Designing a minibinder against an Alistipes outer membrane beta-barrel protein

The target, an outer membrane protein beta-barrel domain-containing protein from Alistipes: MKKIIIVLLAAAASFTAADKASAQEKGLWIGGKLGYWHDKTEGVKTDSFSIAPEAGYDFNKRWSVGVALGYEYLKVKDGGSANVFTASPYARYKYYNKGILSLFLDGGVGFACCDHEGFQAGITPGLSVKINEHFSFLTQVGFLGYRKDYFNGGSGEAFGLKLSSSDLKFGFYYKF

The starting minibinder, 71 residues long: DDEEEEFFRKAKEMLEYALDYLSKNPNADFDIELIFKKDDDGNLYADLFLELYDDDGDEEFFFYFYYKFKN

Predicted complex (target, then binder):
Amino acid sequence: MKKIIIVLLAAAASFTAADKASAQEKGLWIGGKLGYWHDKTEGVKTDSFSIAPEAGYDFNKRWSVGVALGYEYLKVKDGGSANVFTASPYARYKYYNKGILSLFLDGGVGFACCDHEGFQAGITPGLSVKINEHFSFLTQVGFLGYRKDYFNGGSGEAFGLKLSSSDLKFGFYYKF
Amino acid sequence: DDEEEEFFRKAKEMLEYALDYLSKNPNADFDIELIFKKDDDGNLYADLFLELYDDDGDEEFFFYFYYKFKN
């Protein structure tokens, strides 16, 4: 349950011997993020699954742009379910780059439909680890910004900070 | 305003407690929220929310504080 995310991170980190990854500053990349959460709060069981294919471009070691097309399925045991599609263009600022590790902030907007229509604009922190000259592993969590009817943020307008382990996402990226 | 200062003091204390707990329990699940909203009348309010879990996934700590900003 809560440890499977750590196991996936460890497995990814140990998959390849650390090559001296050449810092290829420019380049197109493709990939995706996955998220899964099972929660049991006060007898209510909830499962969520997310997948988000992504593509983007690194301009230099500091700046990238990208777009994610996401799908999230949320099911409440003995209750309803929801299917949410998202489109999220963003800019990525990599404020720390040392060796295989990069720390970054993604800033952008997100649009959600169809069971839940909503909008968000804000910042999400993350980190990436270069596995070799082409593959990278990435994790992101948290949100600071504005949401209107965005499915994870409830109904109405809201602004603020949310950091929840249930929103952890893990990704793999291939840079050409 | 004393009530507004109390809100920000509680927010700071909540964040400090959560960070300290997670530094000692790095695998623990968490939910940390500081959210500003408007009610139906257009008044601004804020929710402080913290939930921390133990190694078994059971709730270890819960905190909630509501503050409605005055005119």

The site comprises the target's strand residues Trp37, Val141 and Glu157 through Ser164, plus Ser165 in a loop. The binder's first strand lies alongside, with its residues 30, 32, 34 and 36 making backbone hydrogen bonds to target Ser165, Leu163, Leu161 and Phe159, respectively. All structures and binding effects here are computational predictions, not experimental measurements. Each step mutates the binder and compares it with the parent sequence, the best design so far.

Step 1. Problem: Binder Phe30 rests against target Leu163, Ser164 and Ser165 and makes backbone hydrogen bonds to the serines. What does F30R do? Solution: Predicted binding is greatly reduced, and the parent stays. No reliable pose emerges. A flexible, charged arginine probably cannot replace the ring beside the nonpolar leucine.

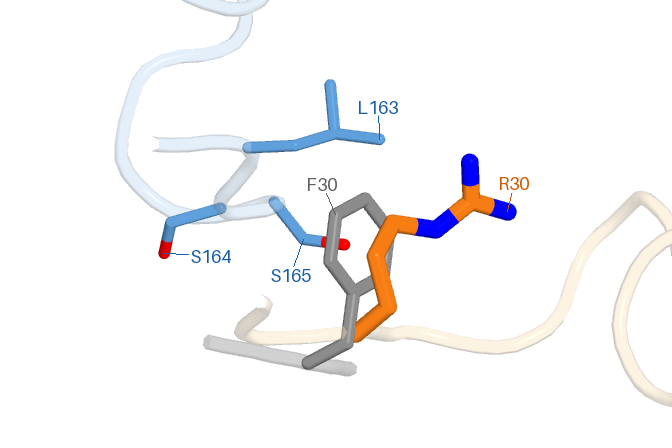
F30R beside target Leu163, Ser164 and Ser165, with the old side chain gray, the new one orange and target residues blue. The close-ups each come from a single predicted structure, whose polar contacts are dashed; a bond that most other predictions lack is treated as absent in the text.

Step 2. Problem: Binder Asp31, in the strand, contacts target Ser164. How does D31M fare? Solution: It is disfavored by the calculation and dropped. Methionine reaches target Lys162 as well as Ser164, but an acid may suit these polar and positive neighbors better.

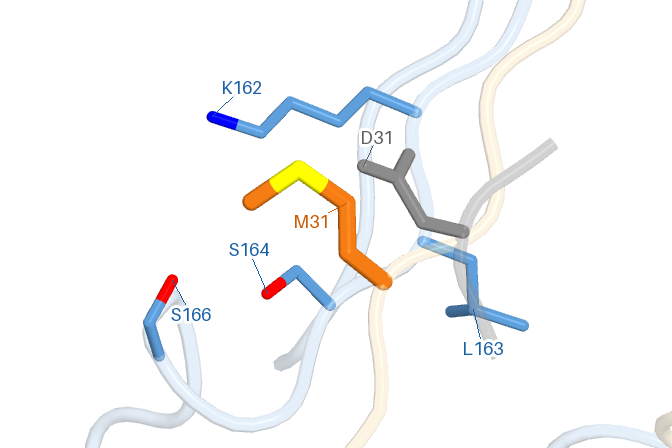
D31M with target Lys162, Leu163 and Ser164.

Step 3. Problem: Binder Asn27, in a loop, touches target Lys3. In the strand, Leu34 pairs with the backbone of target Leu161, and Ile35 lies against target Gly160. What follows from N27L, L34I and I35L together? Solution: Predicted binding is improved, and all three enter the parent sequence. Leu27 meets target Ile4, Ile34 adds packing against Leu161, and Leu35 still covers Gly160. Better nonpolar contact may help, though no single mutation can be credited.

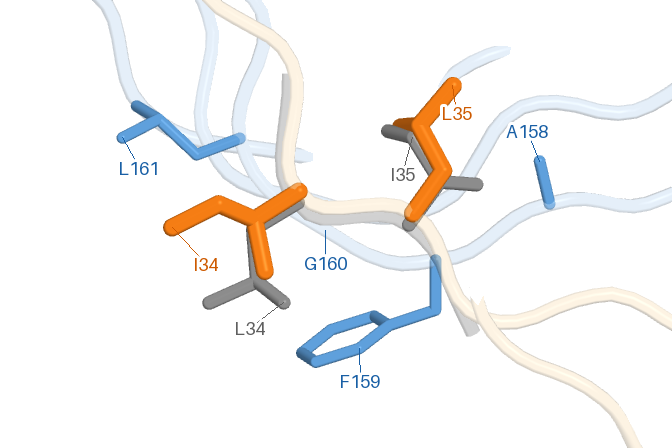
L34I and I35L with target Ala158, Phe159, Gly160 and Leu161.

Step 4. Problem: Binder Phe30 covers target Leu163 through Ser165, while Ile32 and Ile34 pair with and press against target Leu163 and Leu161, respectively. What happens with F30A, I32E and I34A? Solution: The calculation strongly disfavors the set, which is discarded. The binder has no dependable placement, plausibly because one face of its strand loses much of its hydrophobic bulk and gains a charge.

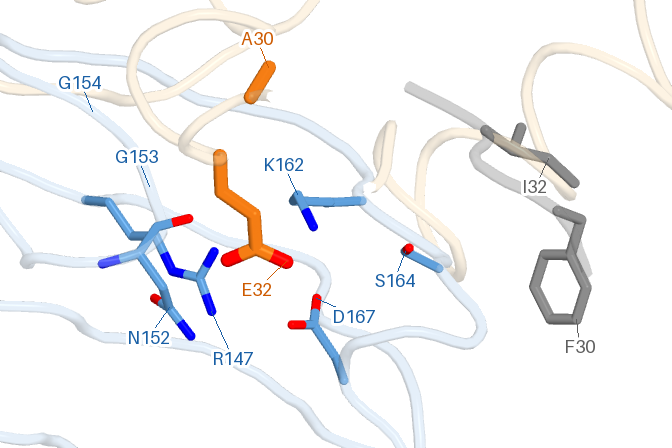
F30A and I32E overlaid on the parent's pose, with target residues including Arg147, Lys162 and Ser164.

Step 5. Problem: Binder Ile32 sits against target Leu163, Lys38 in the strand has no lasting contact, and Asp56 in a loop grazes target Lys2. How do I32K, K38E and D56E compare? Solution: Predicted binding is sharply reduced, so the parent stands. The pose becomes uncertain. A charge beside Leu163 is a likely cause, but the other mutations may contribute.

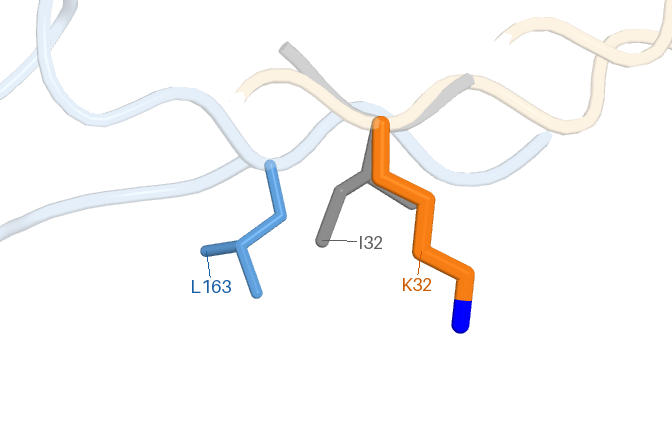
I32K with target Leu163.

Step 6. Problem: Binder Asp29, in the loop before the strand, only brushes target Met1, Lys2 and Ser165 in this parent. What is the effect of D29P? Solution: Predicted binding is essentially unchanged, and Asp29 stays. Proline lies against target Trp37, a contact that apparently brings little net benefit.

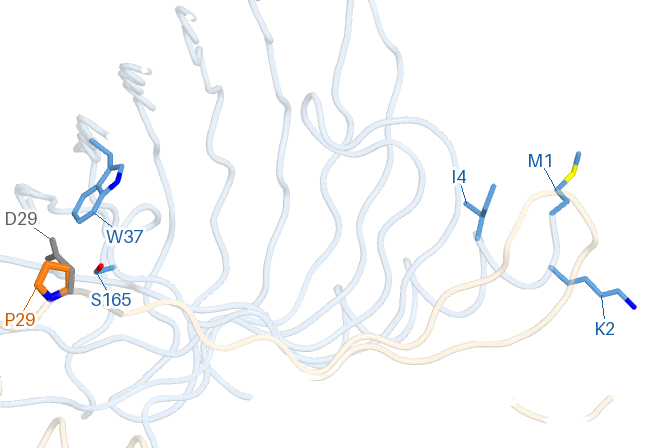
D29P with target Met1, Lys2, Ile4, Trp37 and Ser165.

Step 7. Problem: Binder Asp31 contacts target Ser164, Glu33 contacts target Lys162, and Ile34 packs and pairs with target Leu161. What comes of D31V, E33F and I34L? Solution: The combination is heavily disfavored by the calculation and set aside. Val31 only skims Leu163 and Ser164, Phe33 lies against Lys162, and Leu34 keeps just the backbone bond. Removing both acids near the lysine may be costly, although the effects cannot be separated.

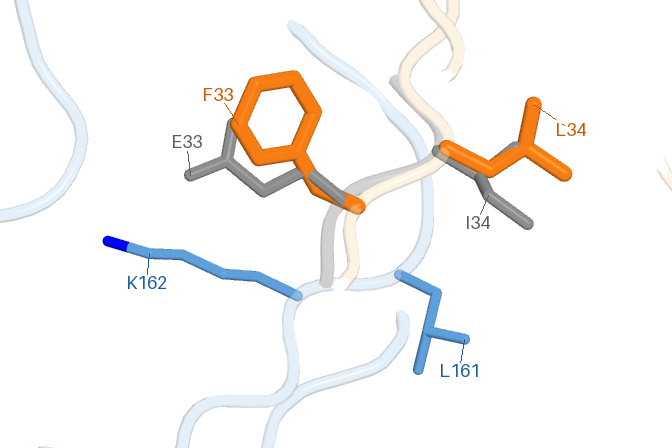
E33F and I34L with target Leu161 and Lys162.

Step 8. Problem: Binder Ile32 meets target Leu163 through both backbone and side chain. What does I32Y do? Solution: The calculation favors it, and Tyr32 joins the parent sequence. Tyrosine preserves the backbone bond and reaches target Leu161 as well as Leu163. Its broad ring probably covers this nonpolar surface more fully.

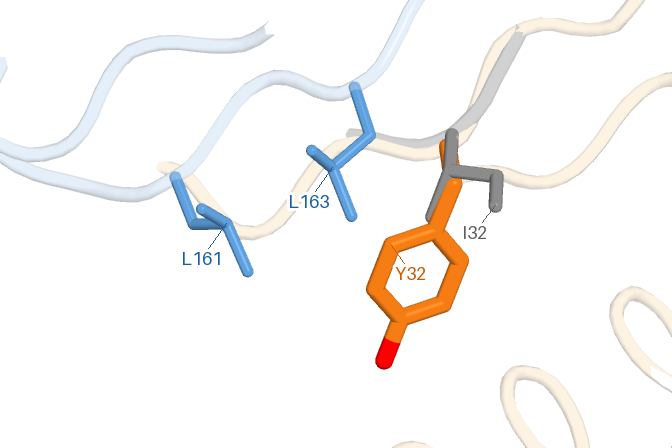
I32Y with target Leu161 and Leu163.

Step 9. Problem: With Tyr32 present, binder Ile34 holds only its backbone bond to target Leu161. How does I34T fare? Solution: Predicted binding is much reduced, and the mutation is dropped. The backbone bond survives, while binder Asp31 trades packing for a hydrogen bond to target Ser164. These contacts hardly explain the loss. Threonine may be too small and polar for this face of the strand.

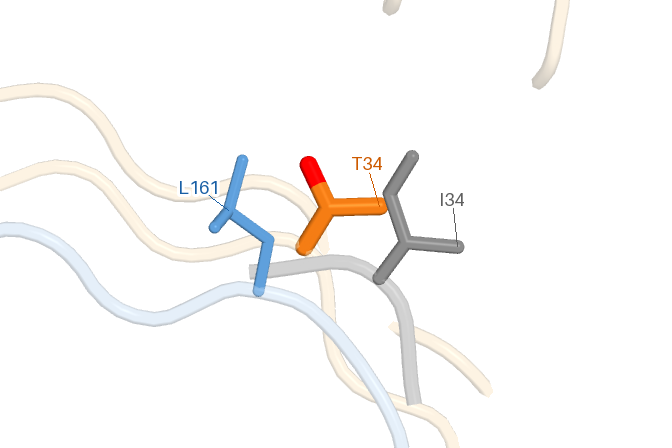
I34T with target Leu161.

Step 10. Problem: Binder Ala28, in the loop, has no persistent contact, Tyr32 covers target Leu161 and Leu163, and Phe36 pairs with and rests on target Phe159. What follows from A28V, Y32R and F36H? Solution: The set is strongly disfavored by the calculation and is not kept. No trustworthy pose is found. More polar side chains at 32 and 36 probably match the hydrophobic surface poorly, though Val28 could also matter.

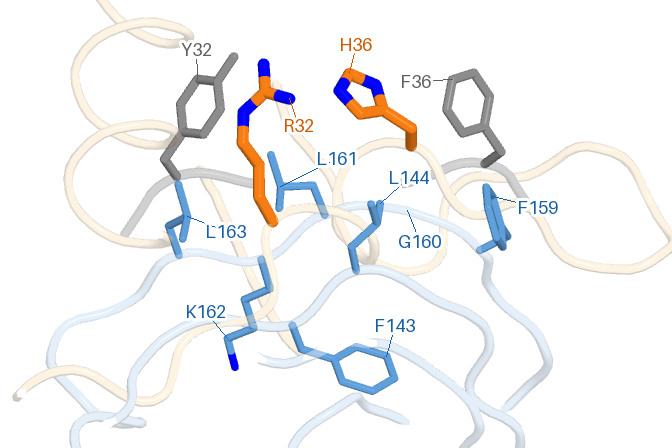
Y32R and F36H overlaid on the parent's pose, with target residues including Phe159, Leu161 and Leu163.

Step 11. Problem: Binder Ala28 makes no regular contact with the target. What happens with A28I alone? Solution: Predicted binding is drastically reduced, and alanine stays. The binder cannot be placed with confidence, which the contacts do not explain. A larger, beta-branched residue might disturb the loop leading into the strand.

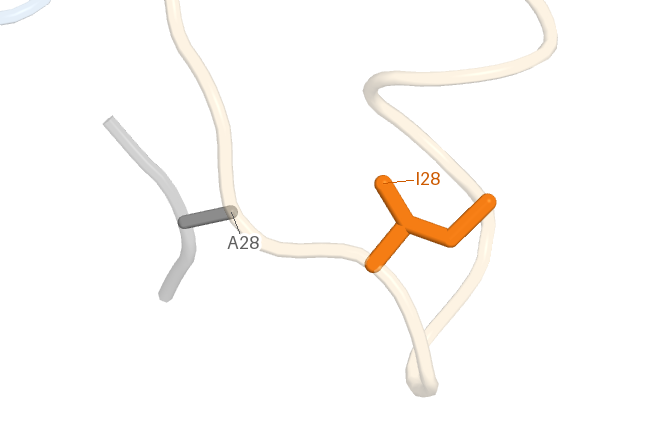
A28I overlaid on the parent's pose, with no target residue near enough to draw.

Step 12. Problem: Binder Leu27 now has no consistent target contact, Leu35 covers target Gly160, and Phe36 rests on target Phe159. How do L27F, L35G and F36N compare? Solution: Predicted binding is reduced, so none is retained. The pose shifts, Phe27 finds no steady partner, Gly35 grazes Phe159 and Gly160, and Asn36 keeps only the backbone bond. Binder Tyr32 leaves target Leu161 as Ile34 meets it, and binder Lys38 forms a salt bridge with target Glu157. These gains seem insufficient to offset the lost packing.

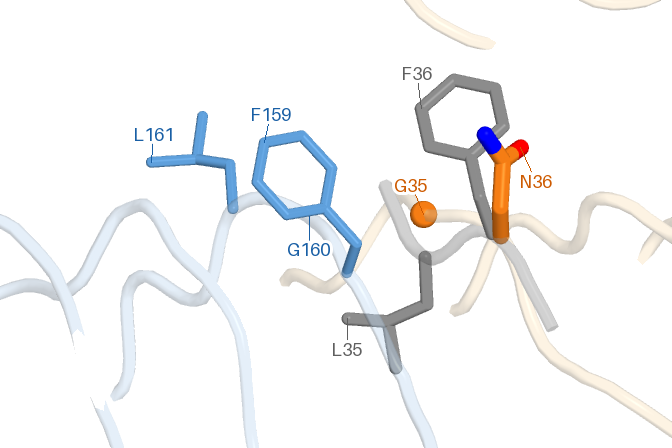
L35G and F36N with target Phe159, Gly160 and Leu161.

Step 13. Problem: Binder Ile34 is hydrogen-bonded to the backbone of target Leu161. What does I34L do by itself? Solution: Predicted binding is improved, and the parent sequence regains its original leucine. The backbone bond persists and binder Tyr32 stops packing against target Leu163, so the contacts offer no clear explanation. Leucine may fit better beside Tyr32. The result also cautions against crediting Ile34 in step 3 or blaming Leu34 in step 7.

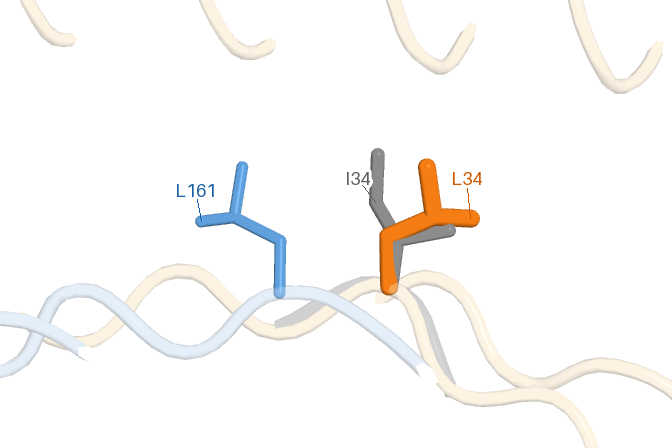
I34L with target Leu161.

Step 14. Problem: Binder Asp31 contacts target Ser164, Lys37 in the strand lies against target Ala158, and Asp54 in a loop has no stable contact. What comes of D31G, K37F and D54E? Solution: The calculation disfavors them by a wide margin, and the parent stays. Gly31 scarcely reaches Leu163 and Ser164, Phe37 merely brushes target Glu157, and Glu54 still lacks a partner. Lost packing and a more flexible strand may share the blame.

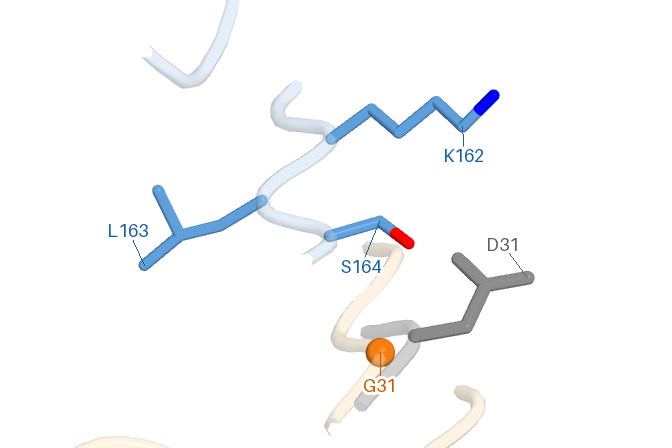
D31G with target Lys162, Leu163 and Ser164.

Step 15. Problem: Binder Phe30 lies over target Leu163, Ser164 and Ser165, with backbone bonds to the serines. What is the effect of F30Y? Solution: Predicted binding is about the same, and Phe30 remains. Tyrosine reproduces these contacts. Taken with step 1, this suggests that the ring matters and the hydroxyl adds little.

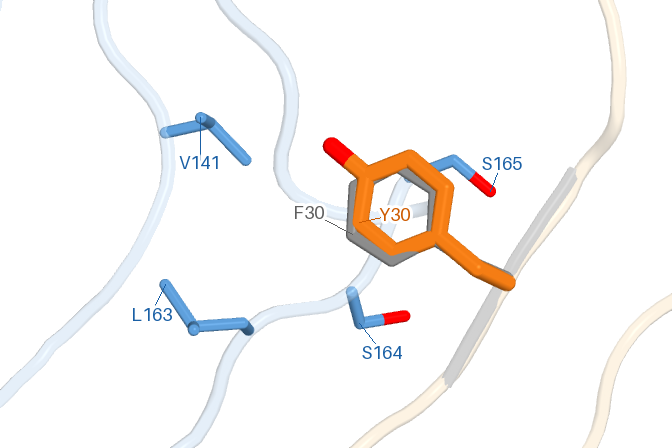
F30Y with target Val141, Leu163, Ser164 and Ser165.

Step 16. Problem: In the current parent, binder Asp29 rests against target Trp37. How does D29V fare? Solution: The calculation shows no real preference, so Asp29 is kept. Valine also touches Trp37, while binder Phe30 loses its backbone bond to target Ser164. As with proline, this loop position appears tolerant.

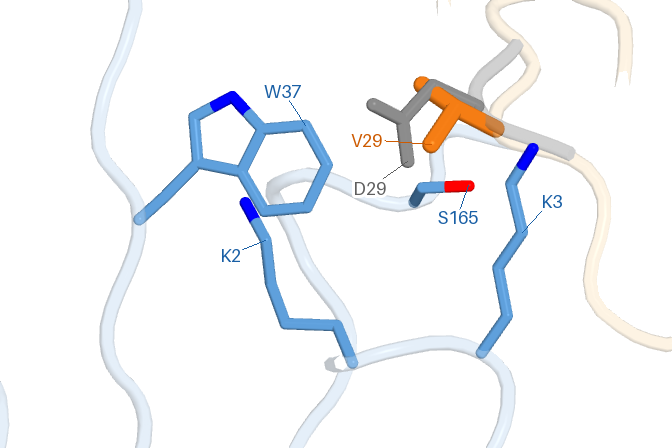
D29V with target Lys2, Lys3, Trp37 and Ser165.

Step 17. Problem: Binder Tyr32 covers target Leu161 and pairs with the backbone of target Leu163. What does Y32E do? Solution: Predicted binding is greatly reduced, and tyrosine stays. Glutamate keeps the backbone bond but loses the Leu161 packing. Binder Asp31 and Glu33 gain salt bridges to target Lys162, which apparently cannot repay placing a charge among the leucines.

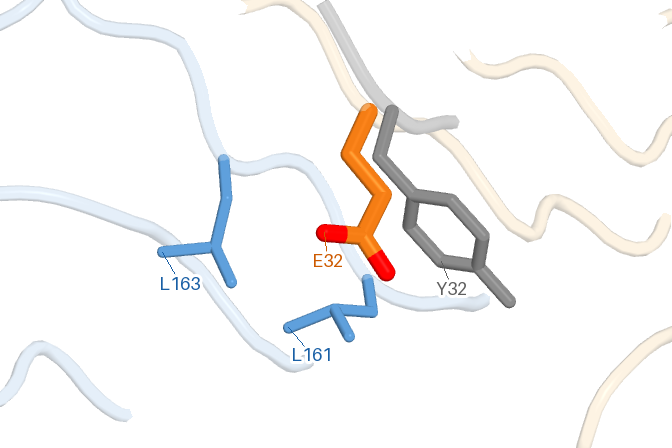
Y32E with target Leu161 and Leu163.

The best design comes from step 13 and differs from the start by N27L, I32Y and I35L. Its predicted binding is greatly improved over the start, with a confidently modelled interface.

The final sequence: DDEEEEFFRKAKEMLEYALDYLSKNPLADFDYELLFKKDDDGNLYADLFLELYDDDGDEEFFFYFYYKFKN

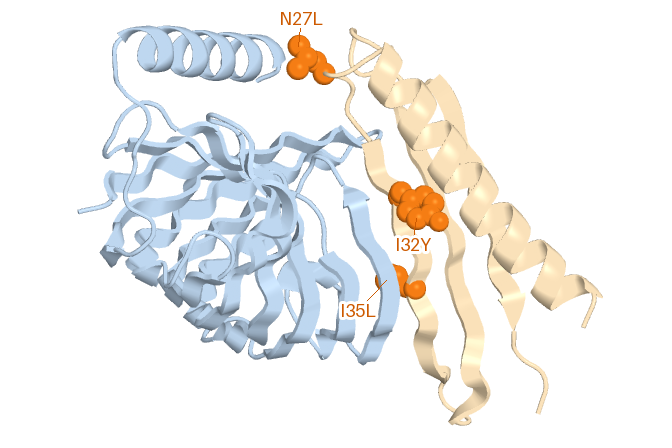
The final complex, with the target pale blue, the binder pale orange and side chains that differ from the start as orange spheres.

For this target, the predictions favor a binder strand that pairs with the backbone from Phe159 to Ser165 and carries large hydrophobic side chains on one face. That means phenylalanine or tyrosine at binder position 30, tyrosine at 32 over target Leu161, and leucine at 34 alongside that tyrosine. Phe36 against target Phe159 also seems worth keeping, though it was changed only in combination.

On the other face, the predictions favor aspartate at binder position 31, near target Ser164. The best design also retains Glu33 by target Lys162, Leu35 over target Gly160 and Lys37 by target Ala158, none tested alone. Binder position 29 accepts aspartate, proline or valine, whereas 28 is best left as alanine. The calculations argue against charge at 30 or 32, threonine at 34, isoleucine at 28, and giving up hydrophobic packing in exchange for salt bridges.